A nanobody against a DUF952 domain-containing protein from Arenimonas

The surface this nanobody covered, on a DUF952 domain-containing protein from Arenimonas, combined two helical stretches with neighboring strands and loops, and set aromatic and aliphatic side chains among charged ones. All structures and binding effects here were computed, and would need experiments to confirm them.

Target sequence: MSVQALPFGVYILAREADWARAHELGYWHTPALESEGFIHAASHEQVPGVYARHFADHVKVFVLKLDEAALVDYLQWDAHPVTGELYPHITAPIPLESVERVYEWPLEY

Starting nanobody: QVQLQESGGGLVQAGGSLRLSCAASGSIVSSAGATWYRQAPGKQREWVATMTKNGDTVYASSVEGRFTLSRDNAKNTVYLQMNSLKPEDTAVYYCNLMHRGRNYWGQGTQVTVSS

Computed backbone of the complex, before any changes:
């Protein structure tokens, strides 16, 4: 039995309720866009850590692979203020058309 | 202008099955994201299931394991196979296709599940 790694890319972690709300709106948006100026995202390697820190309450989450070419004008990489690790941030609402793949996390075999 | 036509709704007993169809007038289904919603009287519209343009499917927890999305690109049609239906699945079901930044909506089809 092996744990399958996510494909190379930039991802959003979404609770079911937030994903459902995004469908009503037509785009992915979080309060952080308004309060911080960007939506928090994660690289494929960062998804497990982000899940463990912020999403490990056993609620089903989706990991949304972004179409980076469609978002090129809005994607930036910023250093975490404590660790210095670069994290991807999206400076505009994300149209649902810009979500190219969706996985359930944790991945099932 | 692309038009969507939903069909397949009706009255069914609990435990039964229905297959909803969402047929597009243009050849967009193979490259569109498809989403089904439902709305029961007096309730907010509820997300049911999404198929991305690349064919990934995800479902609301209330329907996972019972509902299956599929598409037939040759017929420009998206399907929602609904099995093990429950009275709480009673709603008007709406199809949405998202293609090149545009949303296309159907008129809805009624599903009524009797106990």
């Amino acid at each position: 039995m092996s744990v399958q790694a996510l494909p190379f890319g930039v991802y959003i972690l979404a609770r079911e309720a937030d994903w459902a709300r995004a469908h009503e709106l037509g785009y992915w948006h979080t309060p952080a866009l308004e309060s911080e100026g960007f939506i928090h995202a994660a690289s494929h390697e960062q998804v497990p850590g982000v899940y463990a820190r912020h999403f490990a309450d056993h609620v089903k989450v989706f990991v949304l692979k972004l179409d980076e070419a469609a978002l090129v004008d809005y994607l930036q990489w910023d250093a975490h203020p404590v660790t210095g690790e670069l994290y991807p941030h999206i400076t505009a609402p994300i149209p649902l058309e810009s979500v190219e793949r969706v996985y359930e996390w944790p991945l099932e075999y | 202008q692309v038009q969507l036509q939903e069909s397949g709704g009706g009255l069914v007993q609990a435990g039964g099955s229905l297959r909803l169809s969402c047929a597009a007038s243009g050849s967009i289904v193979s490259s569109a994201g498809a989403t089904w919603y439902r709305q029961a009287p007096g309730k907010q519209r509820e997300w049911v299931a999404t198929m991305t343009k690349n064919g990934d499917t995800v479902y609301a927890s209330s329907v996972e394991g019972r509902f299956t999305l599929s598409r037939d690109n040759a017929k420009n049609t998206v399907y929602l196979q609904m099995n093990s239906l429950k009275p709480e699945d009673t709603a008007v079901y709406y199809c949405n296709l998202m293609h090149r930044g545009r949303n296309y909506w159907g008129q809805g089809t009624q599903v009524t599940v009797s106990s």

Numbering ran sequentially along each chain, with no antibody scheme applied. At the start, the binder's framework residue Trp47 lay against target Glu16, Trp19, Ala20, His23 and Phe62. The CDR2 loop met the target strand carrying Glu100, Arg101 and Val102, while CDR3 reached target Leu96 and Glu97. Each variant was built on the running best, initially this starting design.

Variant 1. Introduced into the running best, T35K/D56L produced a large predicted loss in binding. Thr35, in CDR1, had rested against target His23. Asp56, in CDR2, had formed a salt bridge with target Arg101 and a hydrogen bond to the backbone of Val102, and a leucine side chain could supply neither. The variant had no reliable bound pose, and the two substitutions' effects could not be separated.

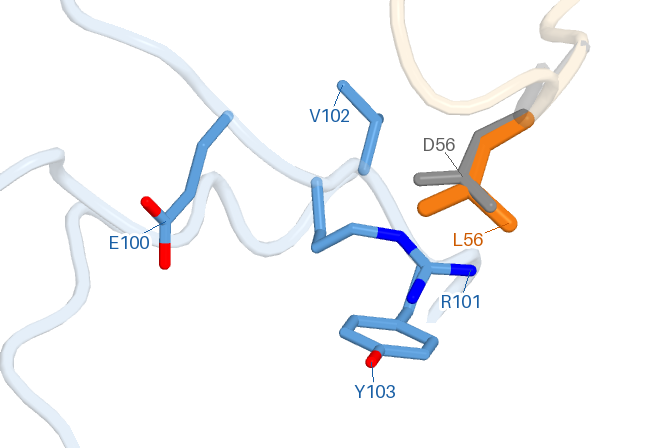
D56L, with the variant laid onto the earlier design's pose near target Glu100, Arg101, Val102 and Tyr103, showing the old side chain in gray, the new one in orange and target residues in blue. Here and below, any dashes link polar atoms that lie close in one sampled model; the description keeps to bonds found in a majority of the models.

Variant 2. Given M98R, the binder was predicted to bind the target far worse. Met98, in CDR3, had packed against target Leu96 and Glu97. Arginine might have paired with that glutamate, but no dependable pose emerged. Possibly this design still needed methionine's nonpolar contact with the leucine.

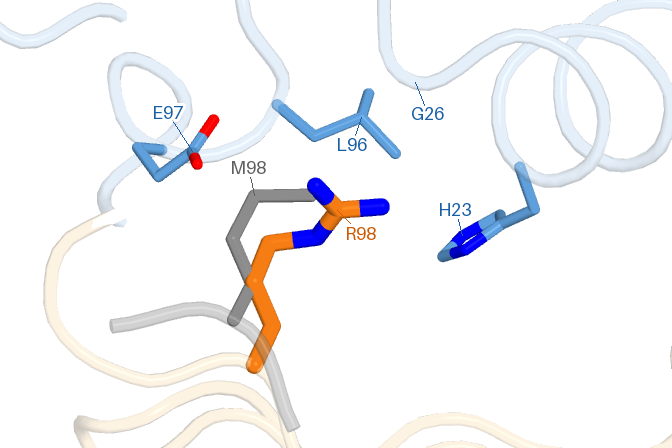
M98R beside target His23, Gly26, Leu96 and Glu97.

Variant 3. With G33I, the modelled association seemed to improve. Gly33, in CDR1, had made no lasting contact with the target, whereas isoleucine reached target Leu96 and Glu97. The branched hydrocarbon presumably filled empty space beside the leucine and the nonpolar stem of the glutamate. Ile33 was carried forward.

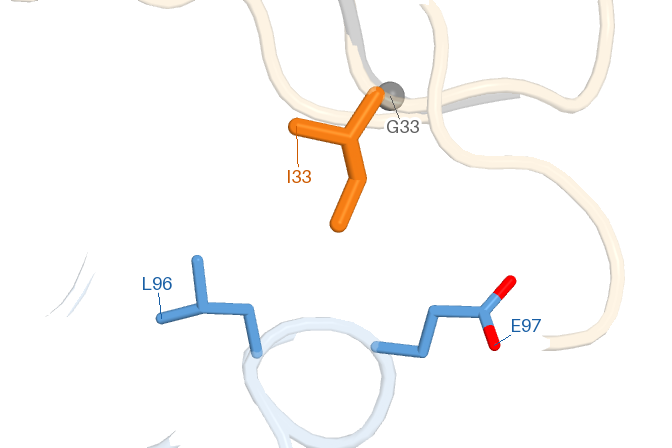
G33I beside target Leu96 and Glu97.

Variant 4. One would have expected the I33H variant to bind about as tightly as the running best. Histidine kept isoleucine's contacts, touched target Trp19 and hydrogen-bonded to target His23. Elsewhere, binder Lys53 gained a salt bridge with target Asp67, and binder Asn54 settled against target Glu100. However, binder Thr50 stopped packing against His23, and Met98 against Glu97. Gains and losses apparently cancelled, and Ile33 stayed.

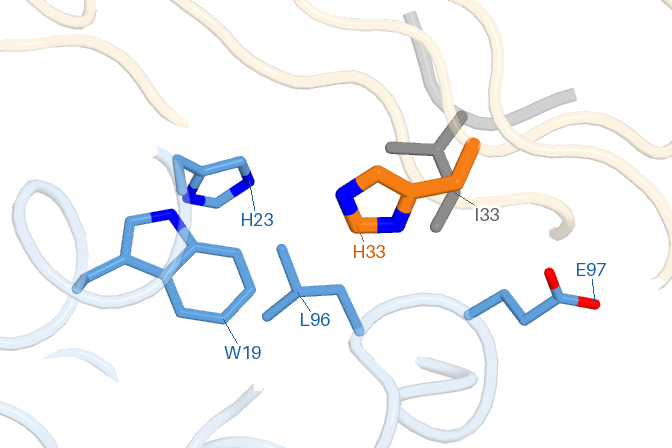
I33H among target Trp19, His23, Leu96 and Glu97.

Variant 5. Upon T52F, the complex was predicted to form far less readily. Thr52, in CDR2, had sat against target Val102, and with phenylalanine the binder found no convincing placement. The rigid ring was probably too bulky for the space beside that strand.

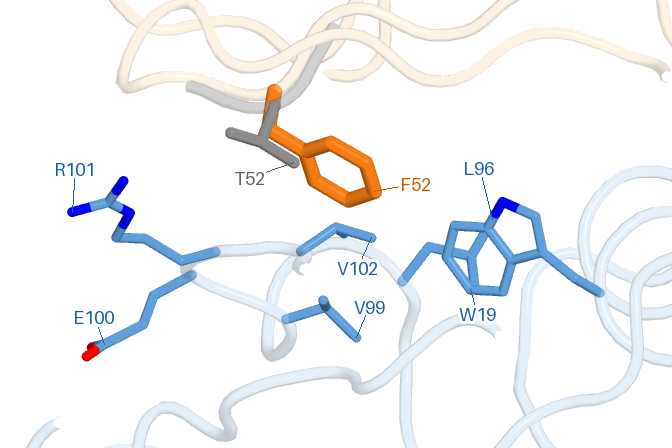
T52F near target Trp19, Leu96, Val99, Glu100, Arg101 and Val102.

Variant 6. Bearing the M98N substitution, the binder was computed to bind much less strongly. Short, polar asparagine replaced the CDR3 methionine that lay across target Leu96 and Glu97, and no trustworthy pose remained. It may have lacked the reach to cover this patch.

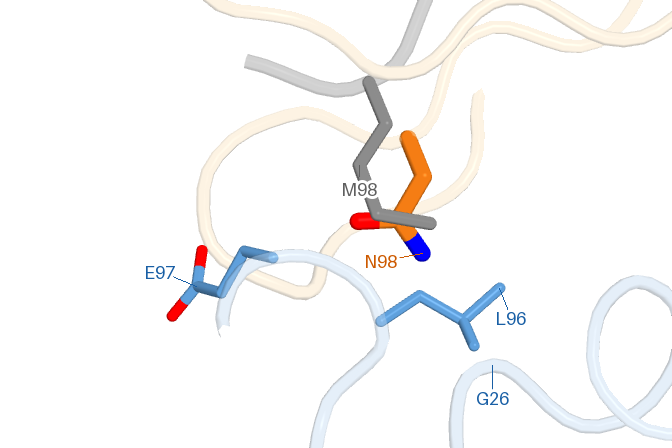
M98N near target Gly26, Leu96 and Glu97.

Variant 7. Introduced into the running best, T52L produced a predicted gain in binding. Threonine had touched only target Val102, but leucine also lay against target Arg101. Binder Asp56 picked up packing with Val102, while binder Asn54 lost its contact with Arg101. Leucine seemed to add nonpolar surface in a shape that fitted where phenylalanine had not, and it joined the running best.

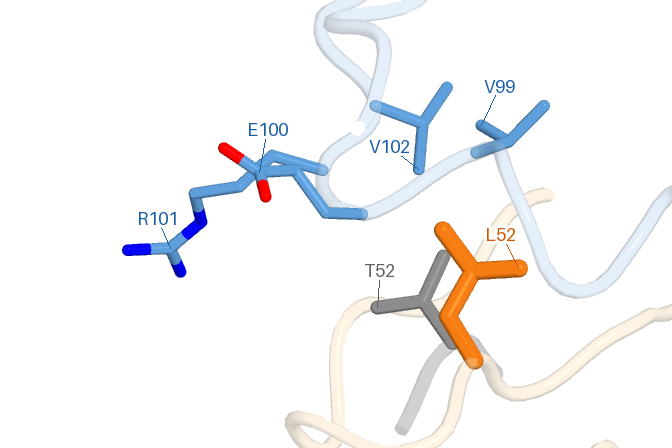
T52L beside target Val99, Glu100, Arg101 and Val102.

Variant 8. Given D56E, the binder was expected to bind far worse. Glutamate preserved the salt bridge with target Arg101 and the hydrogen bond to the backbone of Val102, but no longer packed against that valine. Binder Val58 also lost a contact it had by then with target Trp19. The extra methylene may have eased CDR2 away from the surface, so that the same charge was not enough.

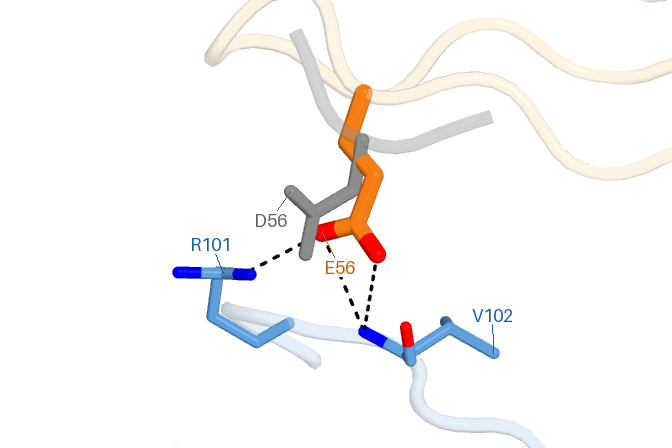
D56E beside target Arg101 and Val102.

Variant 9. With D56E/R100K, the modelled association seemed to deteriorate sharply. In CDR3, Lys100 kept the hydrogen bond that arginine's backbone had made to target Glu97. In CDR2, Glu56 still paired with target Arg101 but lost both the packing and the hydrogen bond with Val102. Since D56E alone had been very costly, it could have accounted for the result, leaving the effect of lysine unknown.

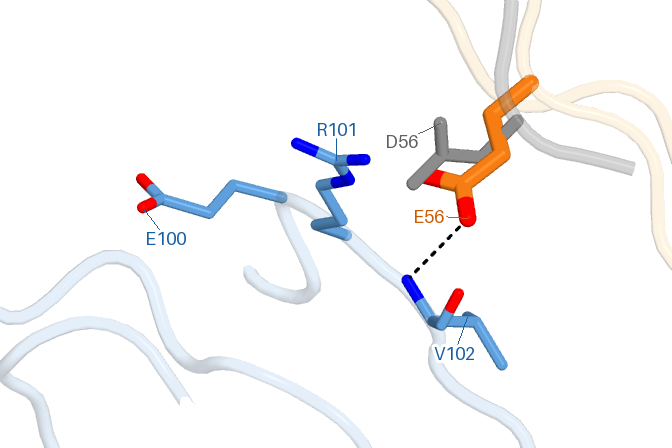
D56E near target Glu100, Arg101 and Val102.

Variant 10. One would have expected the R100P variant to bind far more weakly. Binder Arg100 had held target Glu97 through its backbone, and the proline variant gave no credible pose. Proline lacks an amide hydrogen and restricts backbone angles, so it may have distorted the CDR3 turn facing that glutamate.

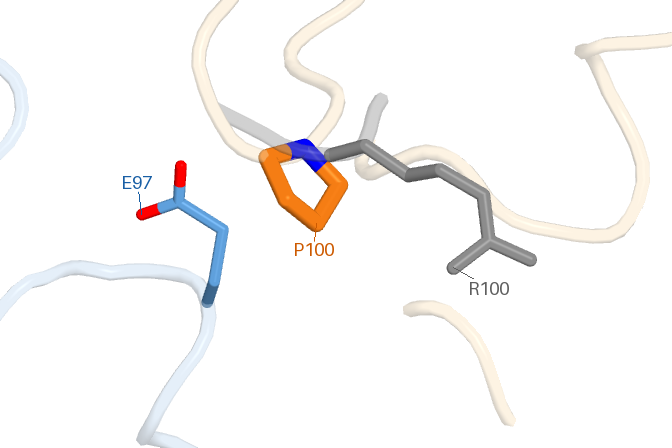
R100P near target Glu97.

Variant 11. Upon G101V, the complex was predicted to form less readily. This CDR3 position kept its backbone hydrogen bond to target Glu97, although over in CDR2, Asp56 stopped packing against target Val102. A side chain branched so close to the backbone may have strained the turn and shifted the binder a little.

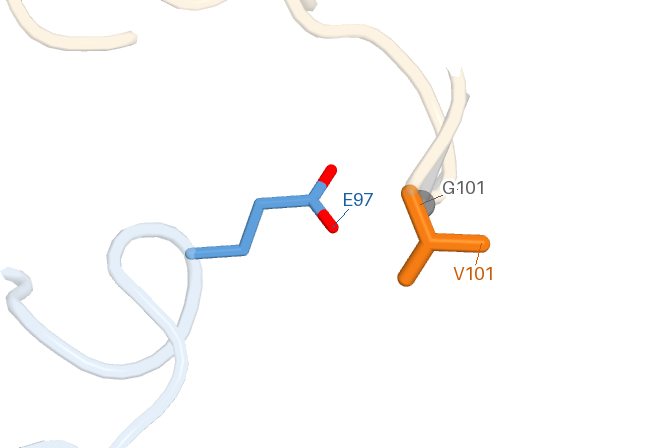
G101V beside target Glu97.

Variant 12. Bearing the V58T/M98R substitutions, the binder was computed to bind much more strongly. In CDR2, threonine kept valine's packing against target Trp19, Phe62 and Val102, and added a hydrogen bond to Trp19, offering a hydroxyl in nearly the same shape. In CDR3, Arg98 gave up target Leu96 but stayed against Glu97 and formed a salt bridge with it. It also reached target Gly26, packing there and hydrogen-bonding to its backbone. Binder Leu52 gained contact with Trp19, while binder Thr35 and Tyr37 stopped packing against target His23, and binder Arg100 lost its backbone bond to Glu97.

M98R alone had fared very badly in the starting design, so its surroundings evidently mattered. Perhaps Ile33 now covered Leu96 and freed position 98 for polar work, though Leu52 and Thr58 were also new. Neither substitution could be credited separately, and both were carried forward.

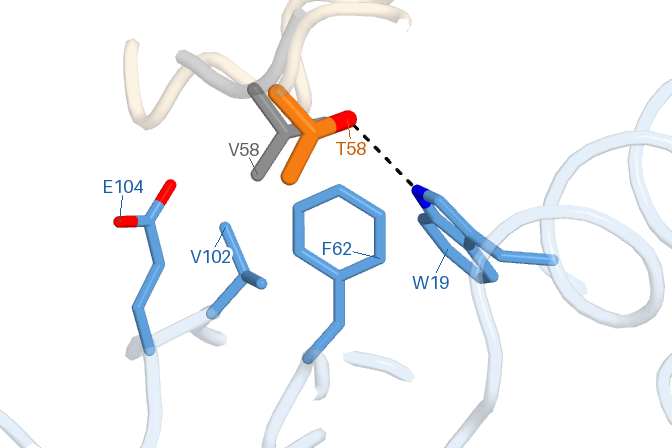
V58T among target Trp19, Phe62, Val102 and Glu104.

Variant 13. Introduced into the running best, T50R produced a large predicted loss in binding. Thr50, in CDR2, had both packed against and hydrogen-bonded to target His23. With arginine, no well-defined pose was found, probably because a long, charged side chain had no room against that helix.

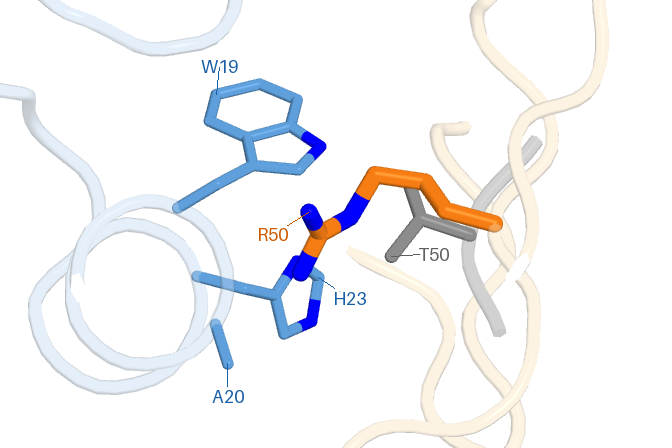
T50R near target Trp19, Ala20 and His23.

Variant 14. Given R100Y, the binder was predicted to bind much as before. By now, binder Arg100 only grazed target Glu97, and tyrosine did the same. The side chain seemed to contribute little here, consistent with proline having acted through the backbone. Arginine was retained.

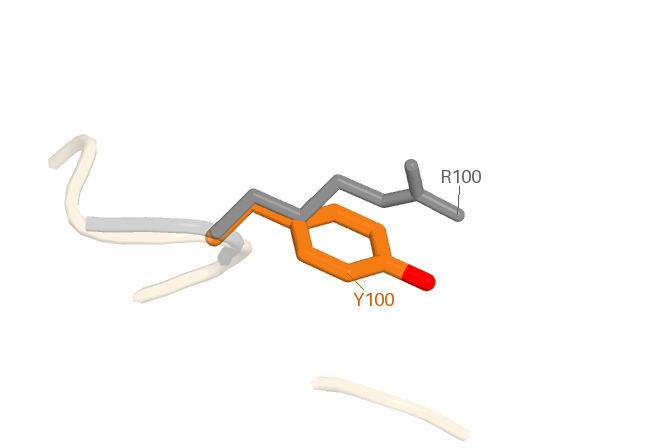
R100Y, with no target residue close enough to be drawn.

Variant 15. With G101A, the modelled association seemed to hold. Alanine maintained this CDR3 position's backbone hydrogen bond to target Glu97. The turn apparently accepted a methyl group, whereas the larger valine had been costly in an earlier background. Glycine stayed.

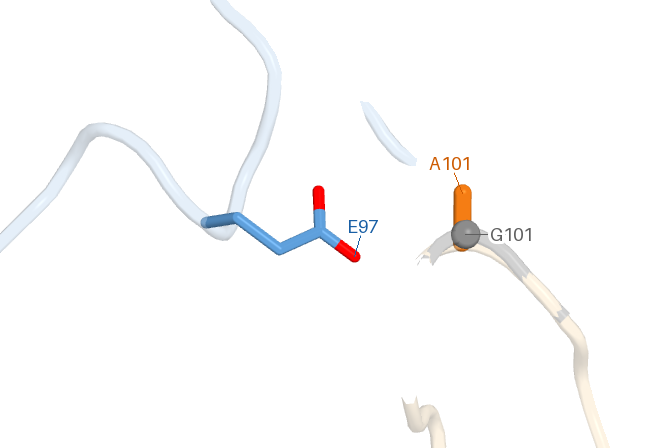
G101A beside target Glu97.

Variant 16. One would have expected the Y59V variant to bind about as tightly as the running best. Tyr59, in CDR2, merely brushed target Phe62, as did valine. The aromatic ring appeared to do little at the interface, and the substitution was not adopted.

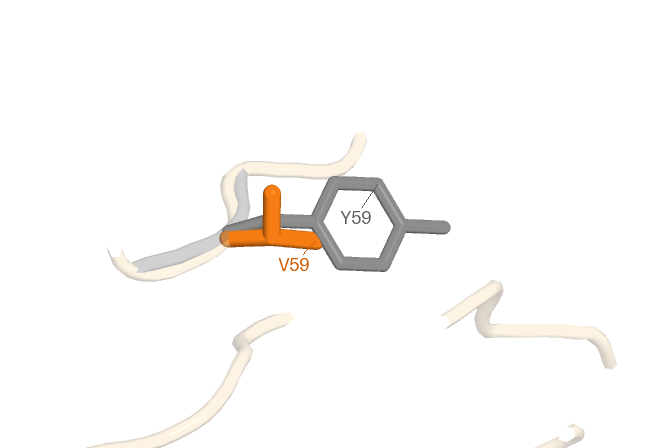
Y59V, with no target residue close enough to be drawn.

The best design overall was variant 12, carrying G33I/T52L/V58T/M98R. It had a confidently modelled interface and was predicted to bind far better than the starting nanobody.

Final nanobody: QVQLQESGGGLVQAGGSLRLSCAASGSIVSSAIATWYRQAPGKQREWVATMLKNGDTTYASSVEGRFTLSRDNAKNTVYLQMNSLKPEDTAVYYCNLRHRGRNYWGQGTQVTVSS

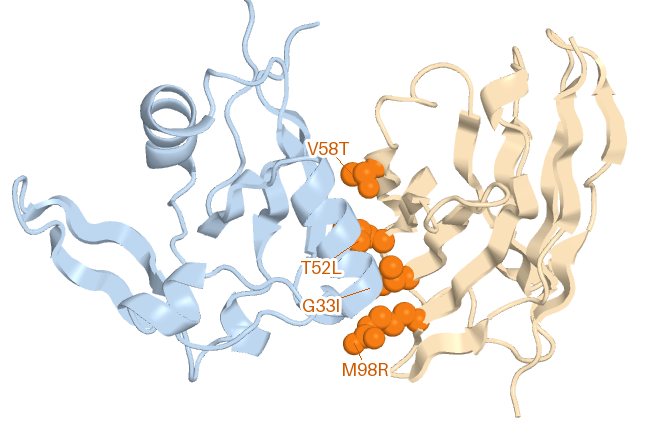
The whole final complex, with the target in pale blue, the binder in pale orange and the side chains that differ from the start as orange spheres.

So what did this target want from a binder? Along its helix from Glu16 to His23, the predictions favored small, polar Thr50 against His23. Binder Trp47 supplied broad aromatic cover, while Tyr37 and Ser61 supplied hydrogen bonds and Glu64 paired with target Lys60, although these framework positions were never varied.

Around target Trp19, Phe62, Arg101 and Val102, the predictions favored a close-fitting CDR2, with a medium aliphatic side chain at 52 and short, acidic aspartate at 56. At target Leu96 and Glu97, they favored a side chain that filled the gap at binder position 33, whether isoleucine or histidine. With Ile33 and Leu52 present, they favored Thr58 and Arg98 as a pair, the first hydrogen-bonding to target Trp19 and the second spanning target Gly26 and Glu97. Binder position 101 did best small, with its backbone bonded to Glu97, while 59 and 100 allowed some freedom.

The predictions argued against arginine at binder position 50, phenylalanine at 52, glutamate at 56, asparagine at 98, proline at 100 and valine at 101, as well as T35K/D56L together and Arg98 without its accompanying substitutions.